Antibody Fv variants against chicken BDNF

The starting design is an antibody Fv that sits across several strands and an adjoining loop of chicken brain-derived neurotrophic factor (BDNF). All structures and binding effects here are computed, not measured, and may be mistaken.

Target sequence: HSDPARRGELSVCDSTSEWVTAAEKKTAVDMSGATVTVLEKVPVPKGQLKQYFYETKCNPKGYTKEGCRGIDKRHWNSQCRTTQSYVRALTMDNKKRVGWRFIRIDTSCVCTLTIKRGR

Starting design: VH: QVQLVQSGAEVKKPGSSVKVSCKASGYTFSDYLISWVRQAPGQGLEWMGRIFIIYDNKNYAQKFQGRVTITADKSTSTAYMELSSLRSEDTAVYYCARGALYLGLGDTIDYWGQGTTVTVSS VL: QSVLTQPPSASGTPGQRVTISCSGSSSISELTLFNWYQQLPGTAPKLLIYDNNKRSRGVPDRFSGSKSGTSASLAISGLQSEDEADYYCAAWDFNNLTEVFGGGIKLTVL

A model of the two together, with the target as the first chain:
């Protein structure tokens, strides 16, 4: 029930997280950069399991649209940036081949810094 | 309890075809993959291809593309592998094997058939 | 197509620990999970290890698997004469959607 600011901790970047089903996602980019279809279900001995993905991305409505919180703007350009990781998913390619692939999902919102010129 | 029982040994002439059967029992056939792996005398295991039964989806190793056909009959719980244009180097033991998607990435094989010896000689 | 390389043979004495290696080519993903198969003389292969380090049903805990980057290892402790067999690593090739076996390694128990 605690507000992070009341604990004296502030995030450098604001993020949101949500569970996304394969039906909502529909497609994704695999390790080779190709677009693949994300299948909704994985066959298992007792039926089928739905594929879900827990995605975390930068909050477009947060303070992060003005750069990272707590950064000295005189010396740094800062930007909150959604980063991706690979997860396993049952997929189909454009040749109708079905198989496990690693696909990119949004997994974090991180602060990236660039030194301002002459600094 | 899971069993894969394959058809008997075959002797074939070069240029002909062979069709090996694989009868599955002890599990729900359509929920798994069937993979085909061969082993030439004194050699290692060579993956030929597989059928993802619920989707009727096949994938073949490039080496066998155009010569191998893998099929399944859900009503008899039987998979088939047909290899055409046989050559002497196709002499091998041919295995069917069950692939379990939930055990790992791709085609994790958890049960093997007894093997079918195919000899290609003139 | 991905290539998995195993030395052709290895040996050990009863009671010792032996480690069997499997090296992936540069095309093998660091996210790859490895399986290991044991083939006793005159028999079909059987699944020994899946997902790098999980033992299949009925496999004694003296068999263990591990992964480092794109390479995998199978360790056998307390070596026994019945462990004399061929051992194959395997991995899924995400580019071709095929399974690739290593060349196999013949383990001799002296």

Numbering is sequential along each chain. Heavy-chain R50 and N57 hydrogen-bond to the backbone of target V98, with N57 also reaching that of K96. Heavy-chain F52, I54, Y55 and L101 surround target P43, while light-chain F94 lies against target W100, R101 and F102. This design is the first reference.

The variant with heavy-chain Y to F at position 55 and light-chain L to F at position 31 is predicted to bind worse. Heavy-chain F55 loses target L39 and the hydrogen bond to the K41 backbone, and light-chain F31 loses target Y86. The missing hydroxyl may matter, but either substitution could be responsible.

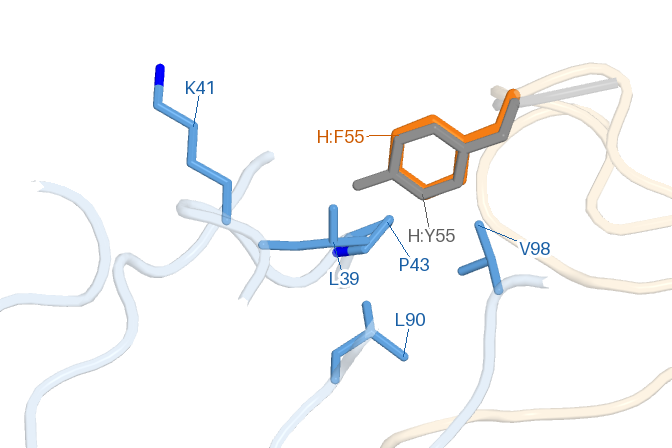
Heavy-chain Y to F at position 55, old side chain gray and new orange, with target L39, K41, P43, L90 and V98 in blue. Dashes in these pictures mark polar contacts in a single prediction; the discussion ignores those that don't recur across predictions.

Put simply, heavy-chain G to V at position 106 leaves predicted binding about as before. Either residue only grazes target W100. Contacts gained elsewhere, including heavy-chain Y102 against target V44, bring no clear benefit, and the reference keeps glycine.

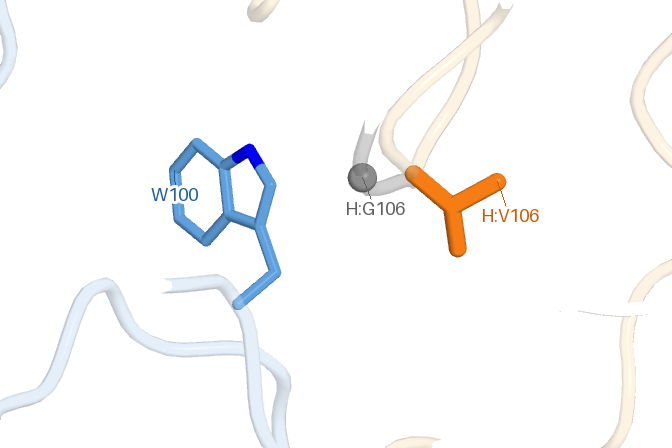
Heavy-chain G to V at position 106, with target W100.

With heavy-chain N to E at position 57 in place, modelled binding is far worse than for the reference. Asparagine bonds to the backbone of target K96 and V98, whereas the glutamate variant cannot be placed reliably. The site appears to need a short, neutral amide that matches the strand, despite the basic target residues nearby.

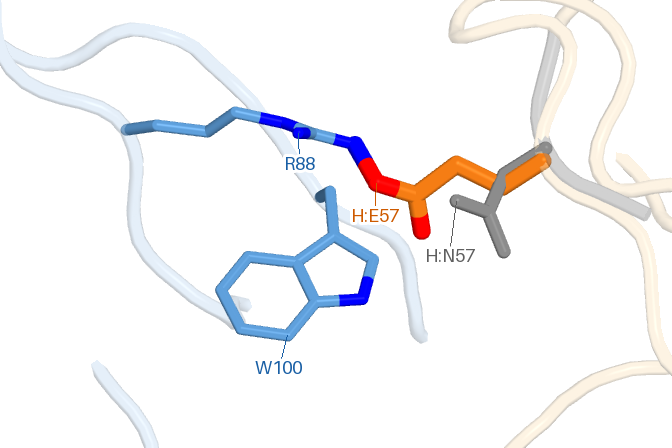
Heavy-chain N to E at position 57, with target R88 and W100 and the old binder overlaid on the new pose.

Heavy-chain R to W at position 50, Y to F at position 102 and L to D at position 105, when placed in the reference, shift predicted binding sharply for the worse. No dependable pose emerges. Losing the arginine's bond to target V98, or putting a charge where leucine meets target R88 and F102, could each be costly, but the effects are not separated.

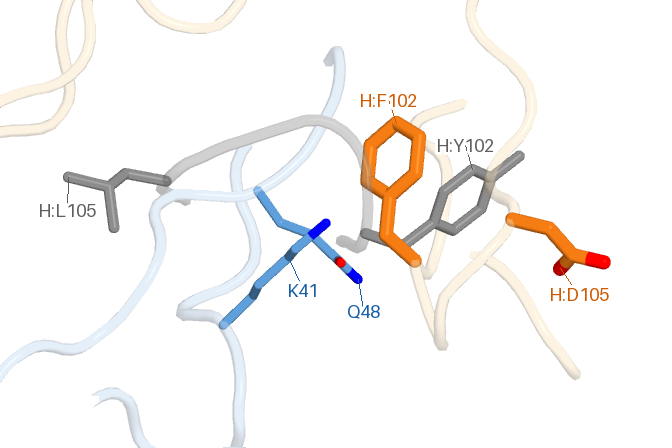
Heavy-chain Y to F at position 102 and L to D at position 105, with target K41 and Q48 and the old binder overlaid on the new pose.

The variant with heavy-chain I to L at position 54, L to M at position 101 and G to L at position 104 is expected to bind worse. Heavy-chain L54 still touches target P43, and heavy-chain L104 keeps the backbone bond to target R88 while adding W100. However, heavy-chain M101 loses target P43, and heavy-chain Y55 and L105 lose target V98 and R88, respectively. These losses may outweigh the gains.

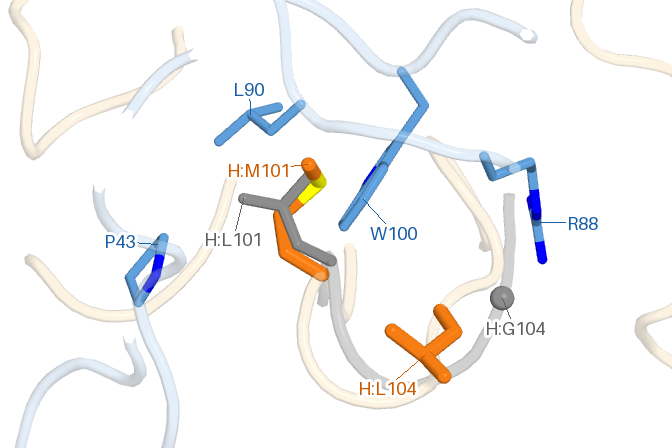
Heavy-chain L to M at position 101 and G to L at position 104, with target P43, R88, L90 and W100.

Heavy-chain N to K at position 57 and Y to I at position 102 make the Fv stick far less tightly in the prediction, with no trustworthy pose. Lysine, like glutamate, is longer than asparagine and charged, so it plausibly disrupts the pairing with target K96 and V98. Replacing the tyrosine beside target P45 may also contribute.

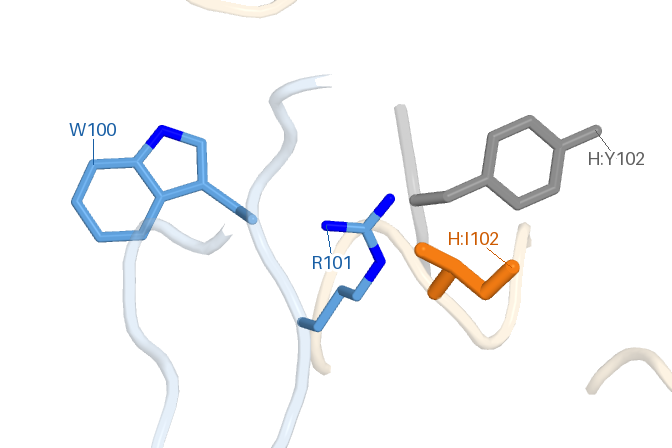
Heavy-chain Y to I at position 102, with target W100 and R101 and the old binder overlaid on the new pose.

With heavy-chain N to E at position 57 and Y to L at position 102 in place, predicted engagement is far worse than for the reference. The pose is again too uncertain to interpret. Glutamate alone already has this effect, so little can be inferred about the leucine.

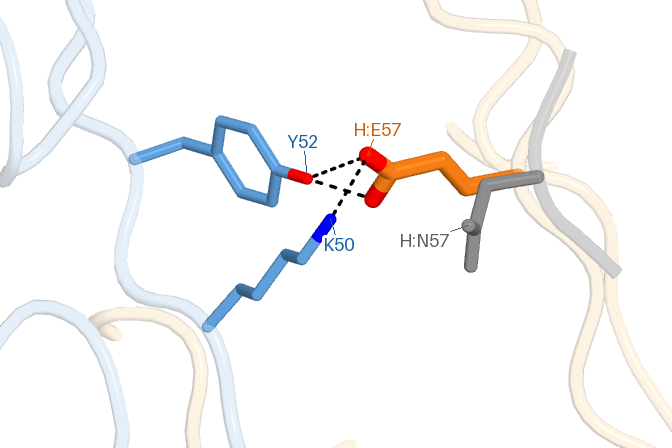
Heavy-chain N to E at position 57, with target K50 and Y52 and the old binder overlaid on the new pose.

Heavy-chain L to T at position 33, L to I at position 101 and Y to L at position 102 leave computed binding about where it is. Position 33 has no lasting contact either way. Heavy-chain I101 adds a backbone hydrogen bond to target W100, and heavy-chain L102 meets target V44 instead of P45. Leucine seems tolerated in this combination, but the starting design remains the reference.

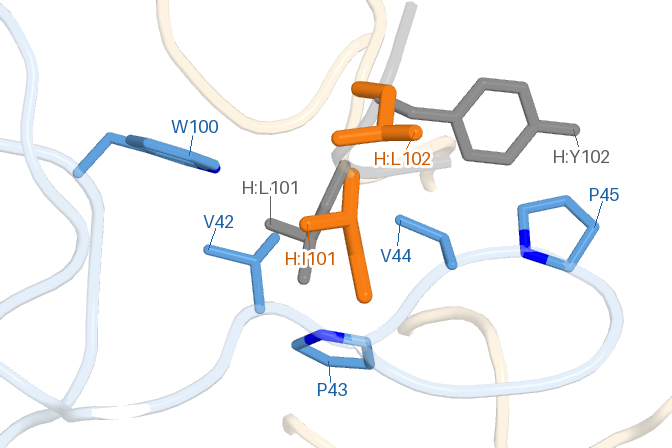
Heavy-chain L to I at position 101 and Y to L at position 102, with target V42 through P45 and W100.

The variant with heavy-chain D to N at position 31, F to I at position 52 and L to I at position 101 is predicted to bind better. Where aspartate only brushes target V44 and P45, asparagine bonds to their backbone, plausibly because its amide can donate hydrogen bonds. Heavy-chain I52 keeps target V98 but gives up P43 and L90. Heavy-chain I101 keeps target P43, picks up L90 and trades packing against W100 for a backbone bond. No substitution can take sole credit, and all three enter the new reference.

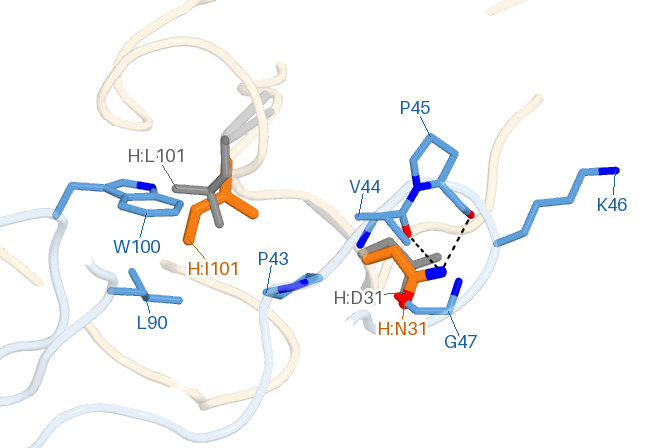
Heavy-chain D to N at position 31 and L to I at position 101, with target P43 through G47, L90 and W100.

Put simply, heavy-chain Y to M at position 102 and L to R at position 105 loosen the predicted hold on the target. Methionine keeps target V44 but exchanges P45 for L49. Leucine rests against target R88, W100 and F102, whereas arginine hardly reaches W100, and the bond from heavy-chain G104 to target R88 disappears. A positive charge probably suits this aromatic and basic patch poorly, though it is not tested alone.

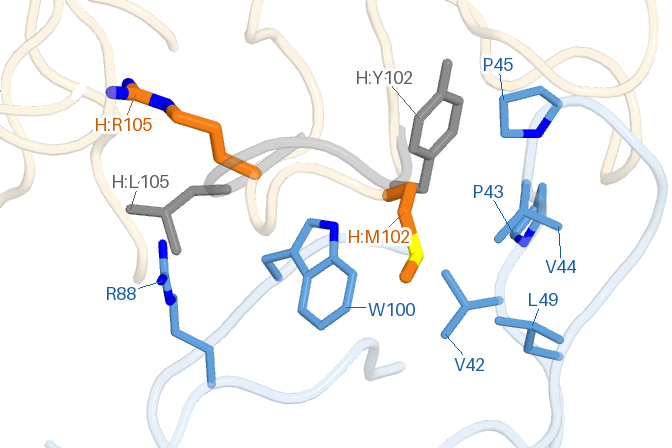
Heavy-chain Y to M at position 102 and L to R at position 105, with target V42 through P45, L49, R88 and W100.

With heavy-chain I to Y at position 54 in place, the Fv is expected to engage the target better than the reference does. Isoleucine only skims target P43 and Q48, while tyrosine lies against K41 and P43. The larger ring seems to span a gap, outweighing the contact heavy-chain Y55 loses with target V98. This variant becomes the reference.

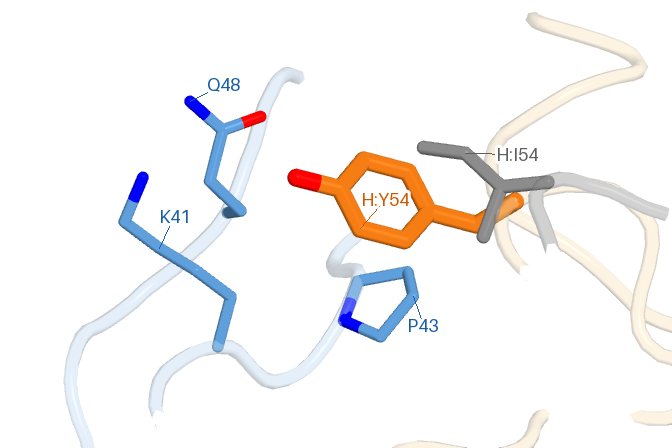
Heavy-chain I to Y at position 54, with target K41, P43 and Q48.

Heavy-chain Y to R at position 102 and D to I at position 110, when placed in the reference, shift modelled binding very unfavorably. Arginine abandons the tyrosine's contacts with target V44 and P45, and heavy-chain I101 loses target L90 and its bond to W100. The nonpolar loop surface likely disfavors a charge. Position 110 makes no stable contact in either form, but could affect the shape of its own loop.

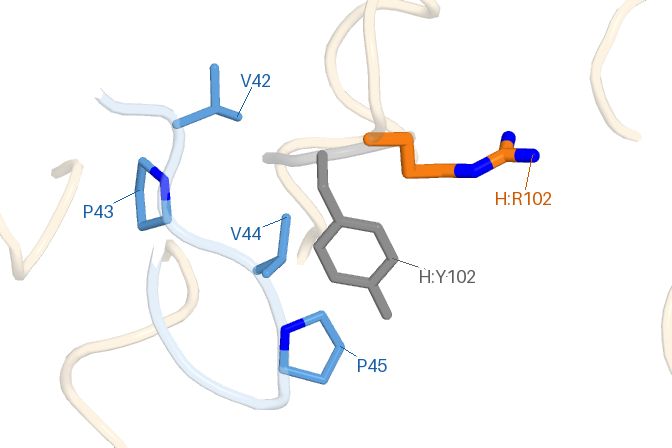
Heavy-chain Y to R at position 102, with target V42, P43, V44 and P45.

The variant with light-chain E to D at position 30 and L to N at position 97 is predicted to bind slightly better. Position 30 has no persistent contact before or after. Light-chain N97 stays against target R97 and replaces the leucine's packing at target G99 and R101 with a hydrogen bond to R101. That polar match may explain the small gain, and both substitutions are carried forward.

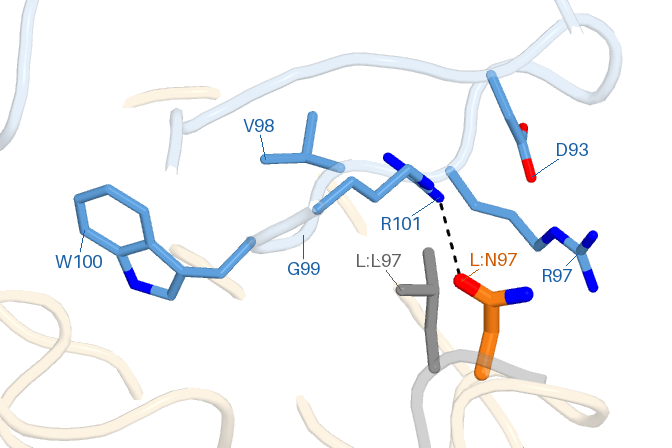
Light-chain L to N at position 97, with target D93 and R97 through R101.

Heavy-chain N to D at position 31 and Y to L at position 55 make the modelled Fv stick far less tightly. Aspartate touches target P45 but lacks the asparagine's hydrogen bonds to V44, P45 and Q48. Leucine meets target V98, giving up L39 and the K41 backbone bond. Both substitutions remove a hydrogen-bond donor, a plausible cause, although their shares are unknown.

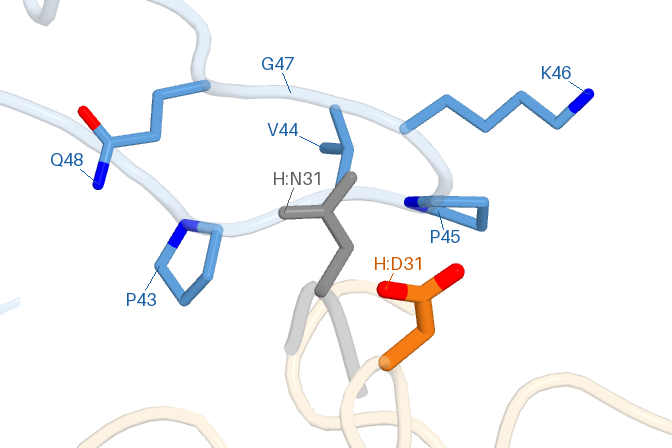
Heavy-chain N to D at position 31, with target P43 through Q48.

With heavy-chain Y to S at position 55 in place, computed engagement is far worse than for the reference, and the Fv has no reliable placement. Serine retains a hydroxyl, but is probably too short to reach the backbone of target K41 or to cover L39 as tyrosine does.

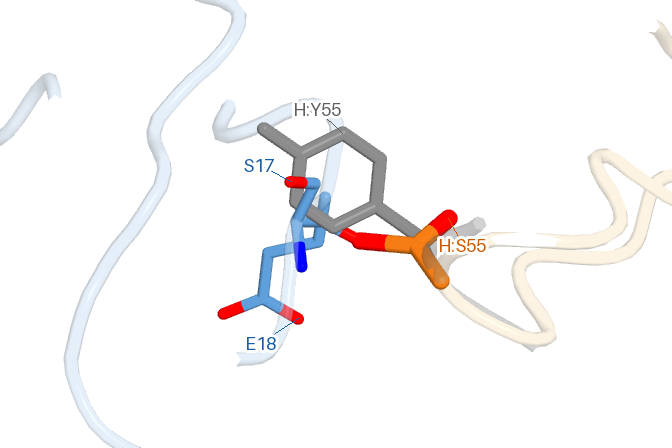
Heavy-chain Y to S at position 55, with target S17 and E18 and the old binder overlaid on the new pose.

The best design overall carries heavy-chain N31, I52, Y54 and I101 with light-chain D30 and N97. It is predicted to bind far better than the starting design, and its interface is modelled with confidence.

Final design: VH: QVQLVQSGAEVKKPGSSVKVSCKASGYTFSNYLISWVRQAPGQGLEWMGRIIIYYDNKNYAQKFQGRVTITADKSTSTAYMELSSLRSEDTAVYYCARGAIYLGLGDTIDYWGQGTTVTVSS VL: QSVLTQPPSASGTPGQRVTISCSGSSSISDLTLFNWYQQLPGTAPKLLIYDNNKRSRGVPDRFSGSKSGTSASLAISGLQSEDEADYYCAAWDFNNNTEVFGGGIKLTVL

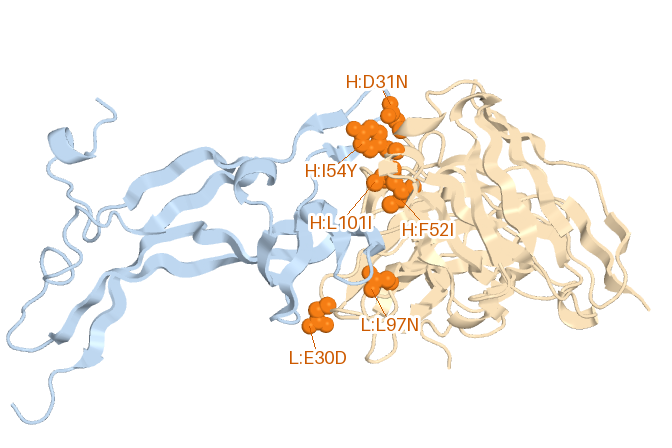
The whole final complex, target pale blue and binder pale orange, with side chains that differ from the start as orange spheres.

The predictions favor a binder that hydrogen-bonds to this target's exposed backbone and covers the nonpolar surface beside it. The clearest evidence, from single substitutions, supports a short neutral amide at heavy-chain position 57, facing target K96 and V98, and tyrosines at heavy-chain positions 54 and 55, facing target L39, K41 and P43.

Combined substitutions suggest, less firmly, hydrogen-bond donors at heavy-chain N31 and R50, and hydrophobic bulk at heavy-chain I101, Y102 and L105 over target P43 through P45, L90, W100 and F102. A polar light-chain N97 beside target R101 may add a little. The predictions argue against a long, charged side chain at heavy-chain position 57 or a smaller one at 55, and probably against charges at heavy-chain positions 31, 102 and 105.